# Fitting a nanobody to a leucine-rich repeat protein

An exposed protein strand poses two chemical problems at once: its backbone needs hydrogen-bond partners, and its nonpolar side chains need cover that does not force those partners apart. Here the strand, flanked by polar and acidic groups, belongs to a leucine-rich repeat domain-containing protein from Lachnospiraceae. All structures and outcomes below are computed predictions, not measurements.

Target sequence: MSDQLNEIGDRAFFGCGSLDLLIIPDSVTKIGQDAFTGTNKQFIIQCSFGSYAEEYARKNKIKYQLV

Starting nanobody, numbered sequentially along the chain: QVQLVESGGGLVQAGGSLRLSCAASGAVSSLNNITWFRQAPGKEREFVAAVFFRLDVETYLPSVKGRFTISRDNAKNTVYLQMSSLKPEDTAVYYCGGSKSRYLVSRRTVAYWGQGTQVTVSS

A model of the two together, with the target as the first chain:
């Protein structure tokens, strides 16, 4: 399997109430509609400063931590 | 097959410190992360901290960030959780879990669980 993730599709983690953490690498530049809708309240995105994932998490009010 | 064994739990006063160990044996190279979870009486098991071996990334539950540090000793196949500034709400059974996942933590993707170690923080 390629070691590089480039996008997260529409509803990829929709309703995933047991998902606690997702590391989103800098290579991801697209996150689809409702990708994280219905995840649990403690869900955290881990990402790099200045990444697409950081801006996405901030705009969508998803908890995130910087590497 | 991987076996995980936690140790280092105990009784400690609020403000105190403990270091937990998660010793892994067997086919340890198959794991991509070791994650600490905890479960207080009457509550669901919750994520505390994870270390991802290939990405070299550590992540923490927000309420423990800055107080807890996860680390590893690859020569000993052991992951540590250094807990400082402990509070009564940190009281729980702490479990380490091993997973093949490269990018995520979910208790449902944990392939191997340890037996748990009790941490009790008195006020």
């Amino acid at each position: 399997m390629s070691d590089q993730l480039n996008e997260i599709g529409d509803r990829a983690f929709f309703g995933c109430g047991s998902l606690d953490l997702l590391i989103i690498p800098d290579s991801v530049t697209k996150i689809g509609q409702d990708a994280f809708t219905g995840t649990n309240k403690q869900f955290i995105i881990q990402c790099s400063f200045g990444s697409y994932a950081e801006e996405y998490a901030r705009k969508n009010k998803i908890k995130y931590q910087l590497v | 097959q991987v076996q995980l064994v936690e140790s280092g739990g105990g009784l400690v006063q609020a403000g105190g410190s403990l270091r937990l160990s998660c010793a892994a044996s067997g086919a340890v190279s198959s794991l991509n992360n070791i994650t600490w979870f905890r479960q207080a009486p009457g509550k669901e098991r919750e994520f505390v901290a994870a270390v991802f071996f290939r990405l070299d990334v550590e992540t923490y539950l927000p309420s423990v960030k800055g107080r807890f540090t996860i680390s590893r000793d690859n020569a000993k196949n052991t992951v540590y959780l250094q807990m400082s500034s402990l509070k009564p709400e940190d009281t729980a059974v702490y479990y380490c879990g091993g997973s093949k996942s490269r990018y995520l933590v979910s208790r449902r993707t944990v392939a191997y669980w340890g037996q748990g170690t009790q941490v009790t923080v008195s006020s």

In the starting model, the binder's CDR3 loop pairs with the target backbone at D20, L21 and I23, and reaches target D3 and S18. CDR2 and nearby framework residues cover target L21, I23, I44 and V67 and form hydrogen bonds to Q46 and Q65. Each candidate makes one or more swaps in the current lead, initially this design, and is compared with it.

## 1. V105Y

Predicted binding deteriorates sharply after V105Y, and the swap is dropped. The binder's V105, in CDR3, makes backbone hydrogen bonds with target D20 and L21 while resting against L21. With tyrosine, no reliable complex emerges. The ring is probably too bulky for a position where two backbones lie so close.

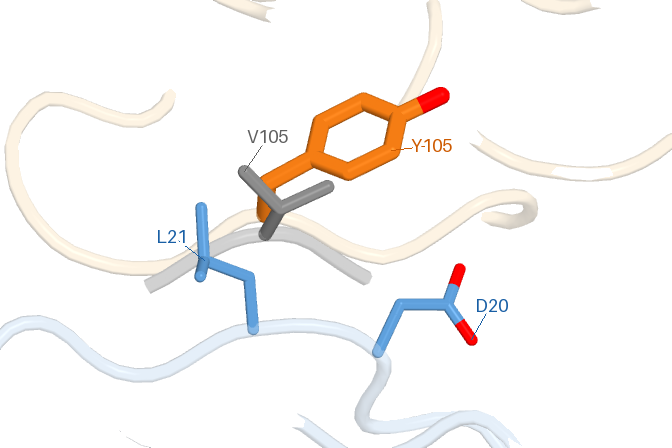
V105Y beside target D20 and L21, with the old side chain gray, the new one orange and target residues blue. Dashes in these pictures mark polar contacts in a single prediction; some don't hold up in repeat predictions, and the text doesn't count them.

## 2. V57M

V57M, in CDR2, improves modelled target engagement and becomes the current lead. Valine touches target I23, Q46 and V67; methionine keeps only the two nonpolar partners. Binder T59 gains a hydrogen bond to target Q65, and Y103 now meets target L5, although F52, T59 and R107 each lose a packing contact. The flexible side chain may let the interface settle more favorably.

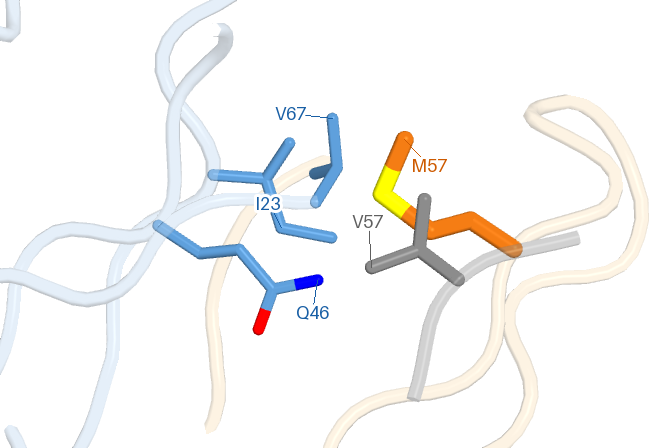
V57M with target I23, Q46 and V67.

## 3. M57I, L104Q and R108D

The M57I, L104Q, R108D variant shows poorer predicted binding and is set aside. Isoleucine restores contact with target Q46, but binder T59 loses its bond to Q65 and framework F47 leaves target L21. In CDR3, Q104 keeps target L19 but loses F13, while D108 replaces packing on target S18 with a hydrogen bond. No single swap can be blamed.

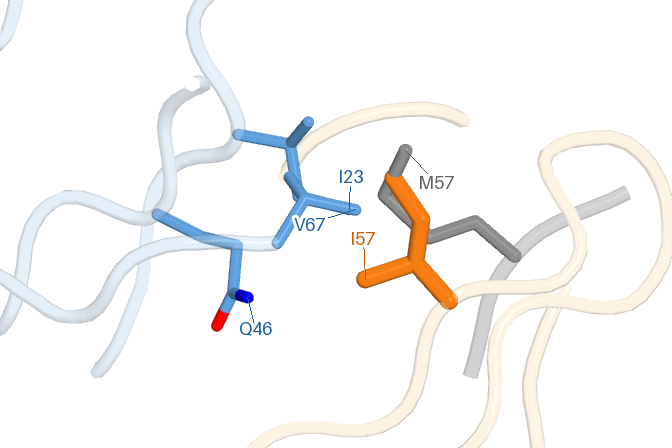
M57I with target I23, Q46 and V67.

## 4. M57I, S101A and R108D

Predicted binding remains comparable after M57I, S101A and R108D, so the current lead stays. I57 and D108 behave as before, and CDR3 position 101 has no lasting target contact as serine or alanine. The bond to target Q65 disappears again, so that loss alone cannot explain the previous decline. L104Q may have been costly in that combination, though S101A also differs.

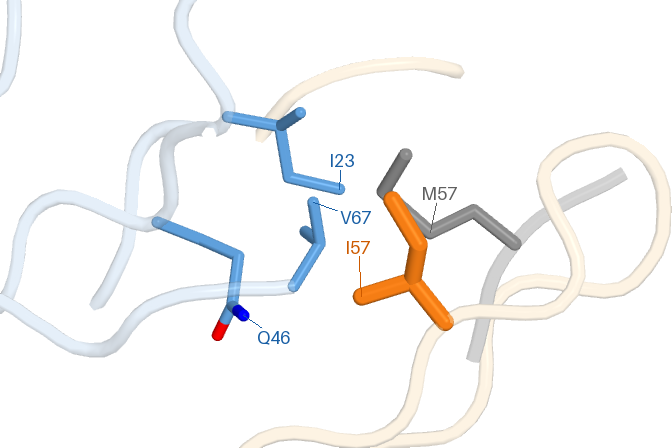
M57I beside target I23, Q46 and V67.

## 5. L104F, V105D and S106G

L104F, V105D and S106G greatly reduce modelled engagement and are discarded. The original residues cover target F13, L19 and L21, pair with the strand and hydrogen-bond to S18. The candidate has no dependable pose. Aspartate would put a negative charge beside target D20 and nonpolar L21, a plausible cause, but the larger ring and flexible glycine may contribute.

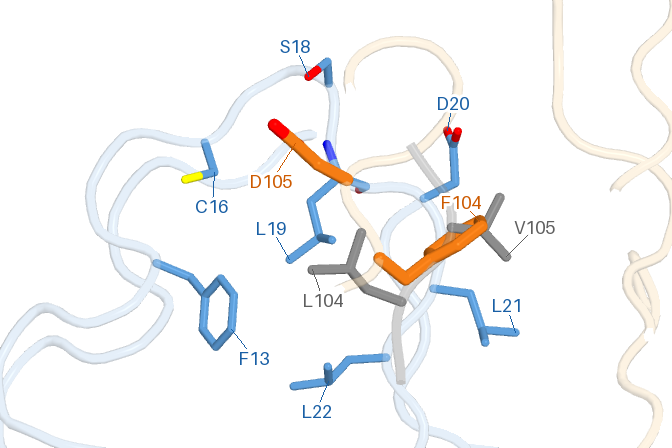
L104F and V105D, laid onto the earlier design's pose, near target F13 and S18 through L22.

## 6. R108D

The R108D variant shows essentially unchanged predicted binding and is not adopted. Arginine lies against target S18, whereas aspartate hydrogen-bonds to it. Tolerance of a charge reversal suggests an exposed position, where a new bond largely replaces one with water.

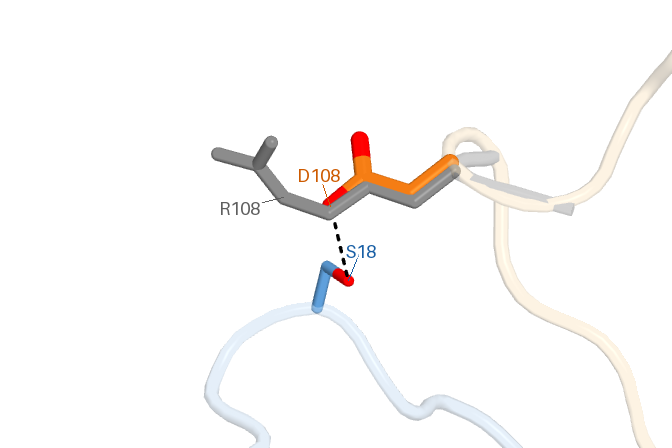
R108D with target S18.

## 7. Y103L, V105I and S106T

Predicted binding falls steeply after Y103L, V105I and S106T, leaving the current lead in place. Binder Y103 covers target L5 and P25 and pairs with the I23 backbone; V105 and S106 hold the same stretch at L21 and S18. The candidate cannot be placed with confidence. Losing the aromatic ring may matter, but all three anchors change together.

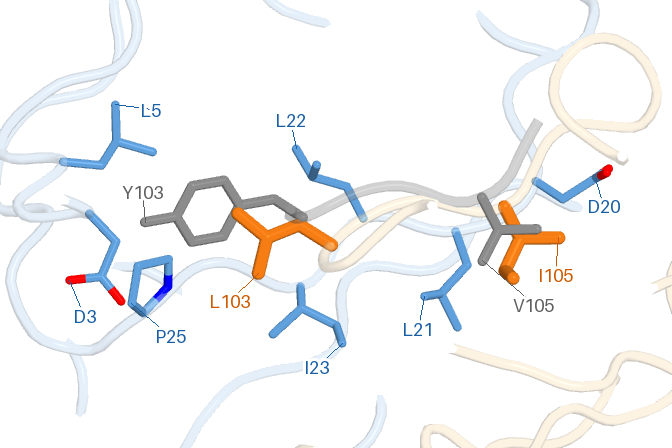
Y103L and V105I with target D3, L5, D20 through I23, and P25.

## 8. F52V, T59M and V105L

F52V, T59M and V105L sharply weaken modelled engagement and are rejected. No trustworthy pose results. Valine offers less surface than CDR2's F52 for covering target I23, and methionine lacks the hydroxyl that T59 can offer target Q46 and Q65. Leucine also branches farther from the backbone than valine, which may fit poorly against target L21.

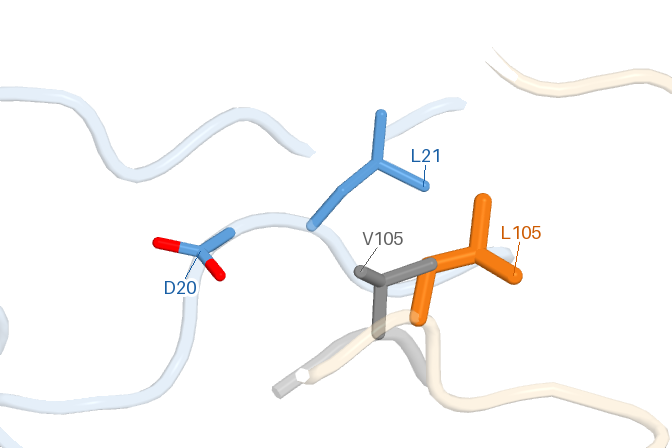
V105L with target D20 and L21.

## 9. L104V, S106A and R107Y

The L104V, S106A, R107Y variant shows similar predicted binding and is not retained. V104 only grazes target F13 and L19. A106 gives up serine's hydrogen bonds to target S18 but still rests on it, joined by Y107, whose predecessor made only faint contact. Those bonds appear dispensable, at least in this combination.

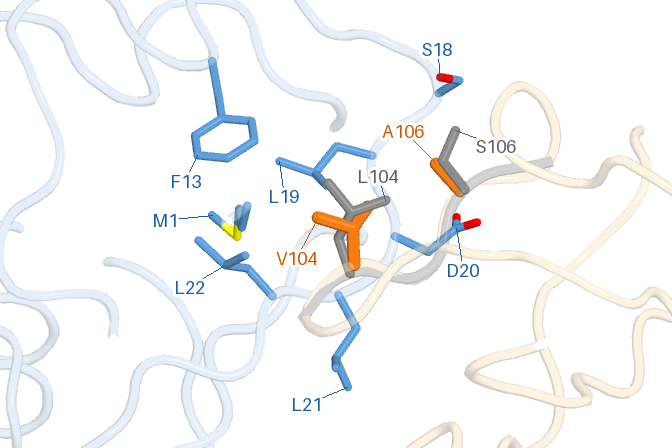
L104V and S106A with target F13 and S18 through L22.

## 10. M57R, L104P and S106A

Predicted binding deteriorates severely after M57R, L104P and S106A, and none is kept. The model finds no convincing complex. Arginine brings charge to the nonpolar target pair I23 and V67, while proline constrains the backbone between two strand-pairing binder residues. Either is a likelier cause than S106A, which the previous candidate tolerates.

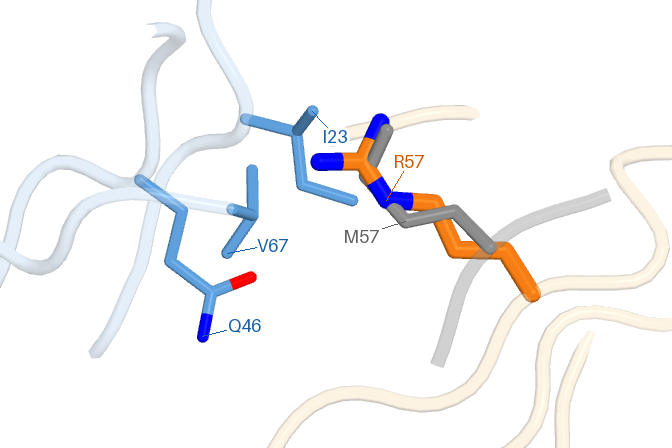
M57R with target I23, Q46 and V67.

## 11. L104Q, V105I and R108D

L104Q, V105I and R108D improve modelled engagement, and all three enter the current lead. Q104 touches target L22 as well as F13 and L19, and D108 hydrogen-bonds to S18. I105 preserves the backbone bonds and packing on target L21, though it no longer packs against D20.

Isoleucine keeps valine's branch next to the backbone and adds a carbon, which may suit L21. However, V105I and L104Q have each appeared in a poorer candidate, and R108D is neutral alone, so the credit belongs to the combination.

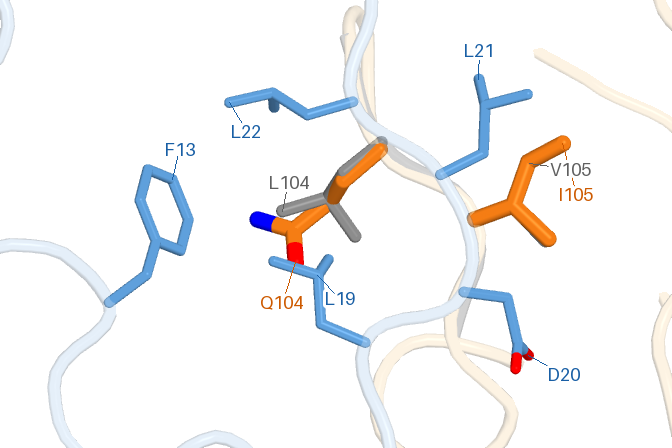
V105I and L104Q with target F13 and L19 through L22.

## 12. R107K

The R107K variant shows no clear change in predicted binding and is not carried forward. Arginine brushes target G17, S18 and D20, while lysine settles against S18. Both are long and positive, and this peripheral CDR3 position seems not to distinguish them.

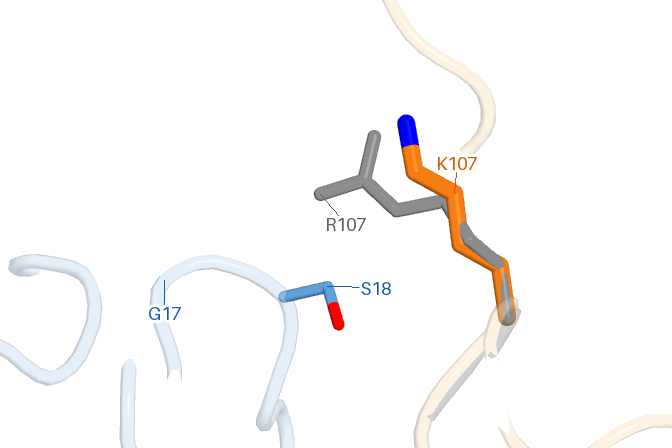
R107K with target G17 and S18.

## 13. R54K

Predicted binding remains comparable after R54K, so arginine stays. This CDR2 residue has no persistent target contact in the current lead, and lysine only skims target D3. Binder D108 adds packing on target S18. Conserving the charge with so little contact plausibly changes little.

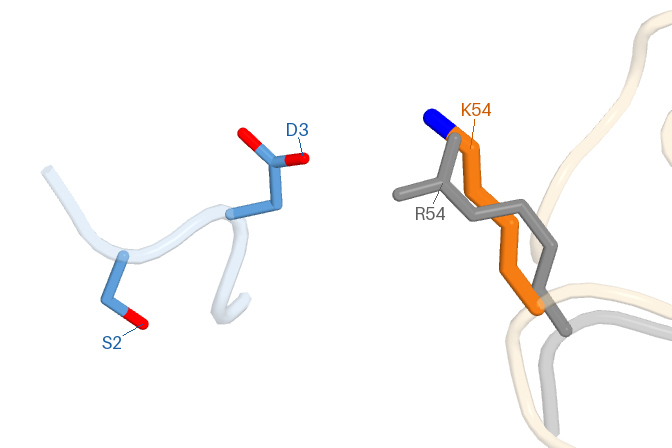
R54K with target S2 and D3.

## 14. E58L

E58L, in CDR2, leaves modelled engagement about level and is not adopted. Glutamate scarcely meets target Q46, whereas L58 forms a backbone hydrogen bond to it, and binder R102 gains packing on target D3. The bond does not involve leucine's side chain, which may explain the indifference to such different chemistry.

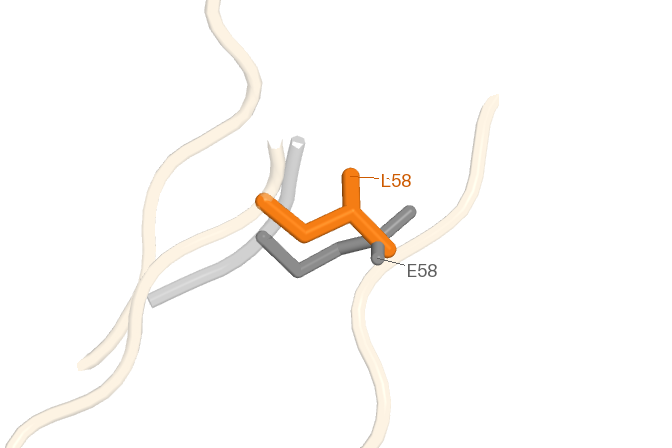
E58L, with no target residue close enough to be drawn.

## 15. R54V, T59I and I105T

The R54V, T59I, I105T variant shows far poorer predicted binding and is discarded. It has no reliable pose. R54 has no stable contact to lose, so suspicion falls on the other swaps. T59I removes a hydroxyl beside target Q46 and Q65, while I105T introduces one against nonpolar target L21.

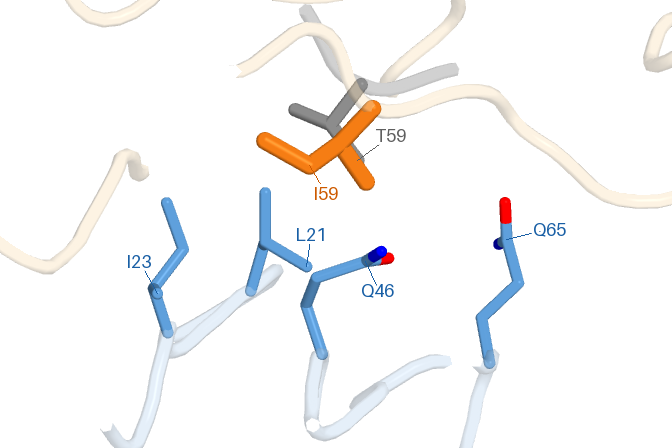
T59I with target L21, I23, Q46 and Q65.

## 16. F52H, T59S and I105T

Predicted binding drops greatly after F52H, T59S and I105T, and the current lead stands. H52 still touches target I23, though with a more polar ring. S59 retains target L21 and Q46 but loses the bond to Q65. T105 keeps its backbone bonds yet no longer packs on L21. Strand pairing therefore seems insufficient without good side-chain contacts around it.

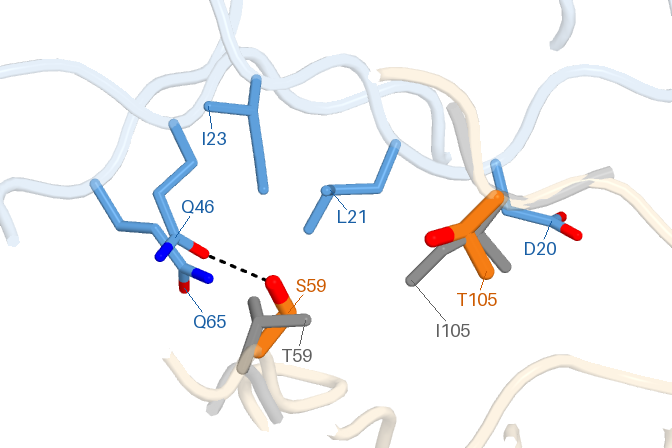
I105T and T59S with target D20, L21, I23, Q46 and Q65.

## 17. F52M, I105L and D108P

F52M, I105L and D108P strongly reduce modelled engagement and are dropped. No credible complex forms. Methionine removes the ring over target I23, and proline cannot reproduce aspartate's bond to target S18. Leucine at binder position 105 again accompanies a large loss, hinting that shape matters there, although position 52 changes both times too.

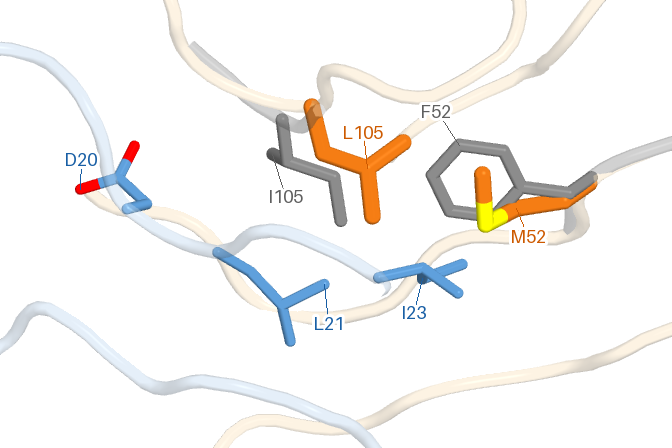
I105L and F52M, laid onto the earlier design's pose, with target D20, L21 and I23.

## 18. N33Q, E58L and R107K

The N33Q, E58L, R107K variant shows better predicted binding and becomes the current lead. L58 makes its backbone bond to target Q46, and K107 rests on target S18, just as when each proved neutral alone. CDR1 position 33 has no consistent target contact before or after. These contacts do not explain the gain; an indirect effect of Q33 or small additive effects are possible.

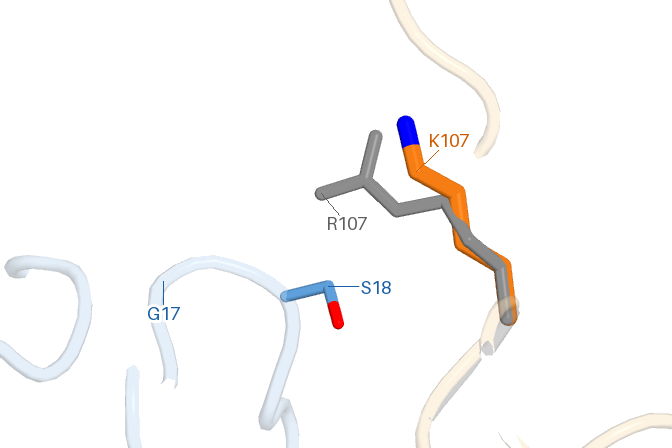
R107K beside target G17 and S18.

## 19. L58N, Y103M and K107S

Predicted binding deteriorates sharply after L58N, Y103M and K107S, and the swaps are rejected. M103 keeps its backbone pairing with target I23 but loses tyrosine's packing on L5 and P25 and its bond to the D3 backbone. N58 and S107 retain only faint contacts, and binder R54 loses the salt bridge to target D3 present in the current lead. New packing by I105 and S106 does not compensate. The missing tyrosine is the likeliest cause, though it is not isolated.

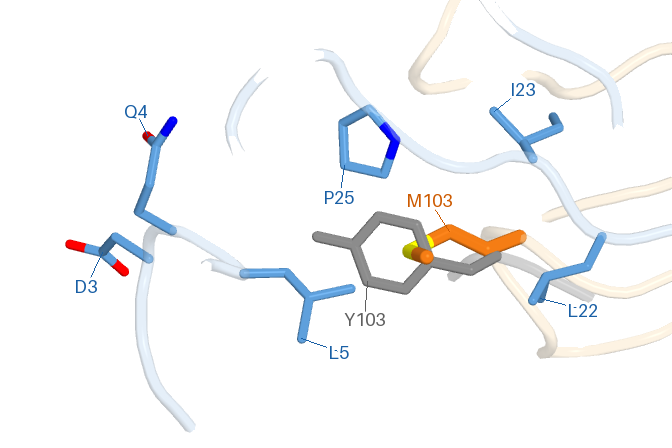
Y103M with target D3, Q4, L5, L22, I23 and P25.

## The resulting design

Candidate 18 is the best overall, with a confidently modelled interface and far better predicted binding than the start. It carries N33Q, V57M, E58L, L104Q, V105I, R107K and R108D.

Final sequence: QVQLVESGGGLVQAGGSLRLSCAASGAVSSLNQITWFRQAPGKEREFVAAVFFRLDMLTYLPSVKGRFTISRDNAKNTVYLQMSSLKPEDTAVYYCGGSKSRYQISKDTVAYWGQGTQVTVSS

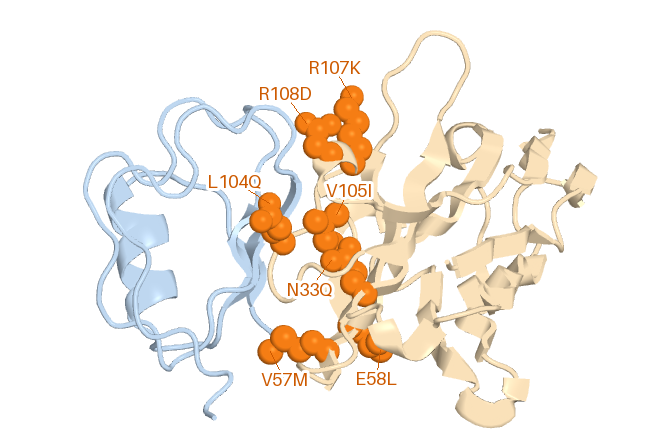
The final complex, with the target pale blue, the binder pale orange and side chains that differ from the start as orange spheres.

## What this target wants from a binder

The predictions favor a CDR3 that pairs with the target backbone at D20, L21 and I23. Binder position 105 suits isoleucine or valine, nonpolar and branched next to the backbone, against target L21. Position 103 suits tyrosine, which covers target L5 and P25 and can hydrogen-bond near D3.

Beside this pairing, the models favor nonpolar cover from binder F47 over target L21, F52 and L55 over I23, and M57 over I23 and V67. The small, polar T59 serves target Q46 and Q65, while R54 and R102 complement acidic D3. Binder positions 58, 104 and 106 through 108 allow more variety.

Tyrosine at 105 is the clearest thing to avoid. Evidence from combined swaps also argues against leucine or polar residues there, replacing F52, T59 or Y103, charge at 57, and proline within the contacting stretch of CDR3.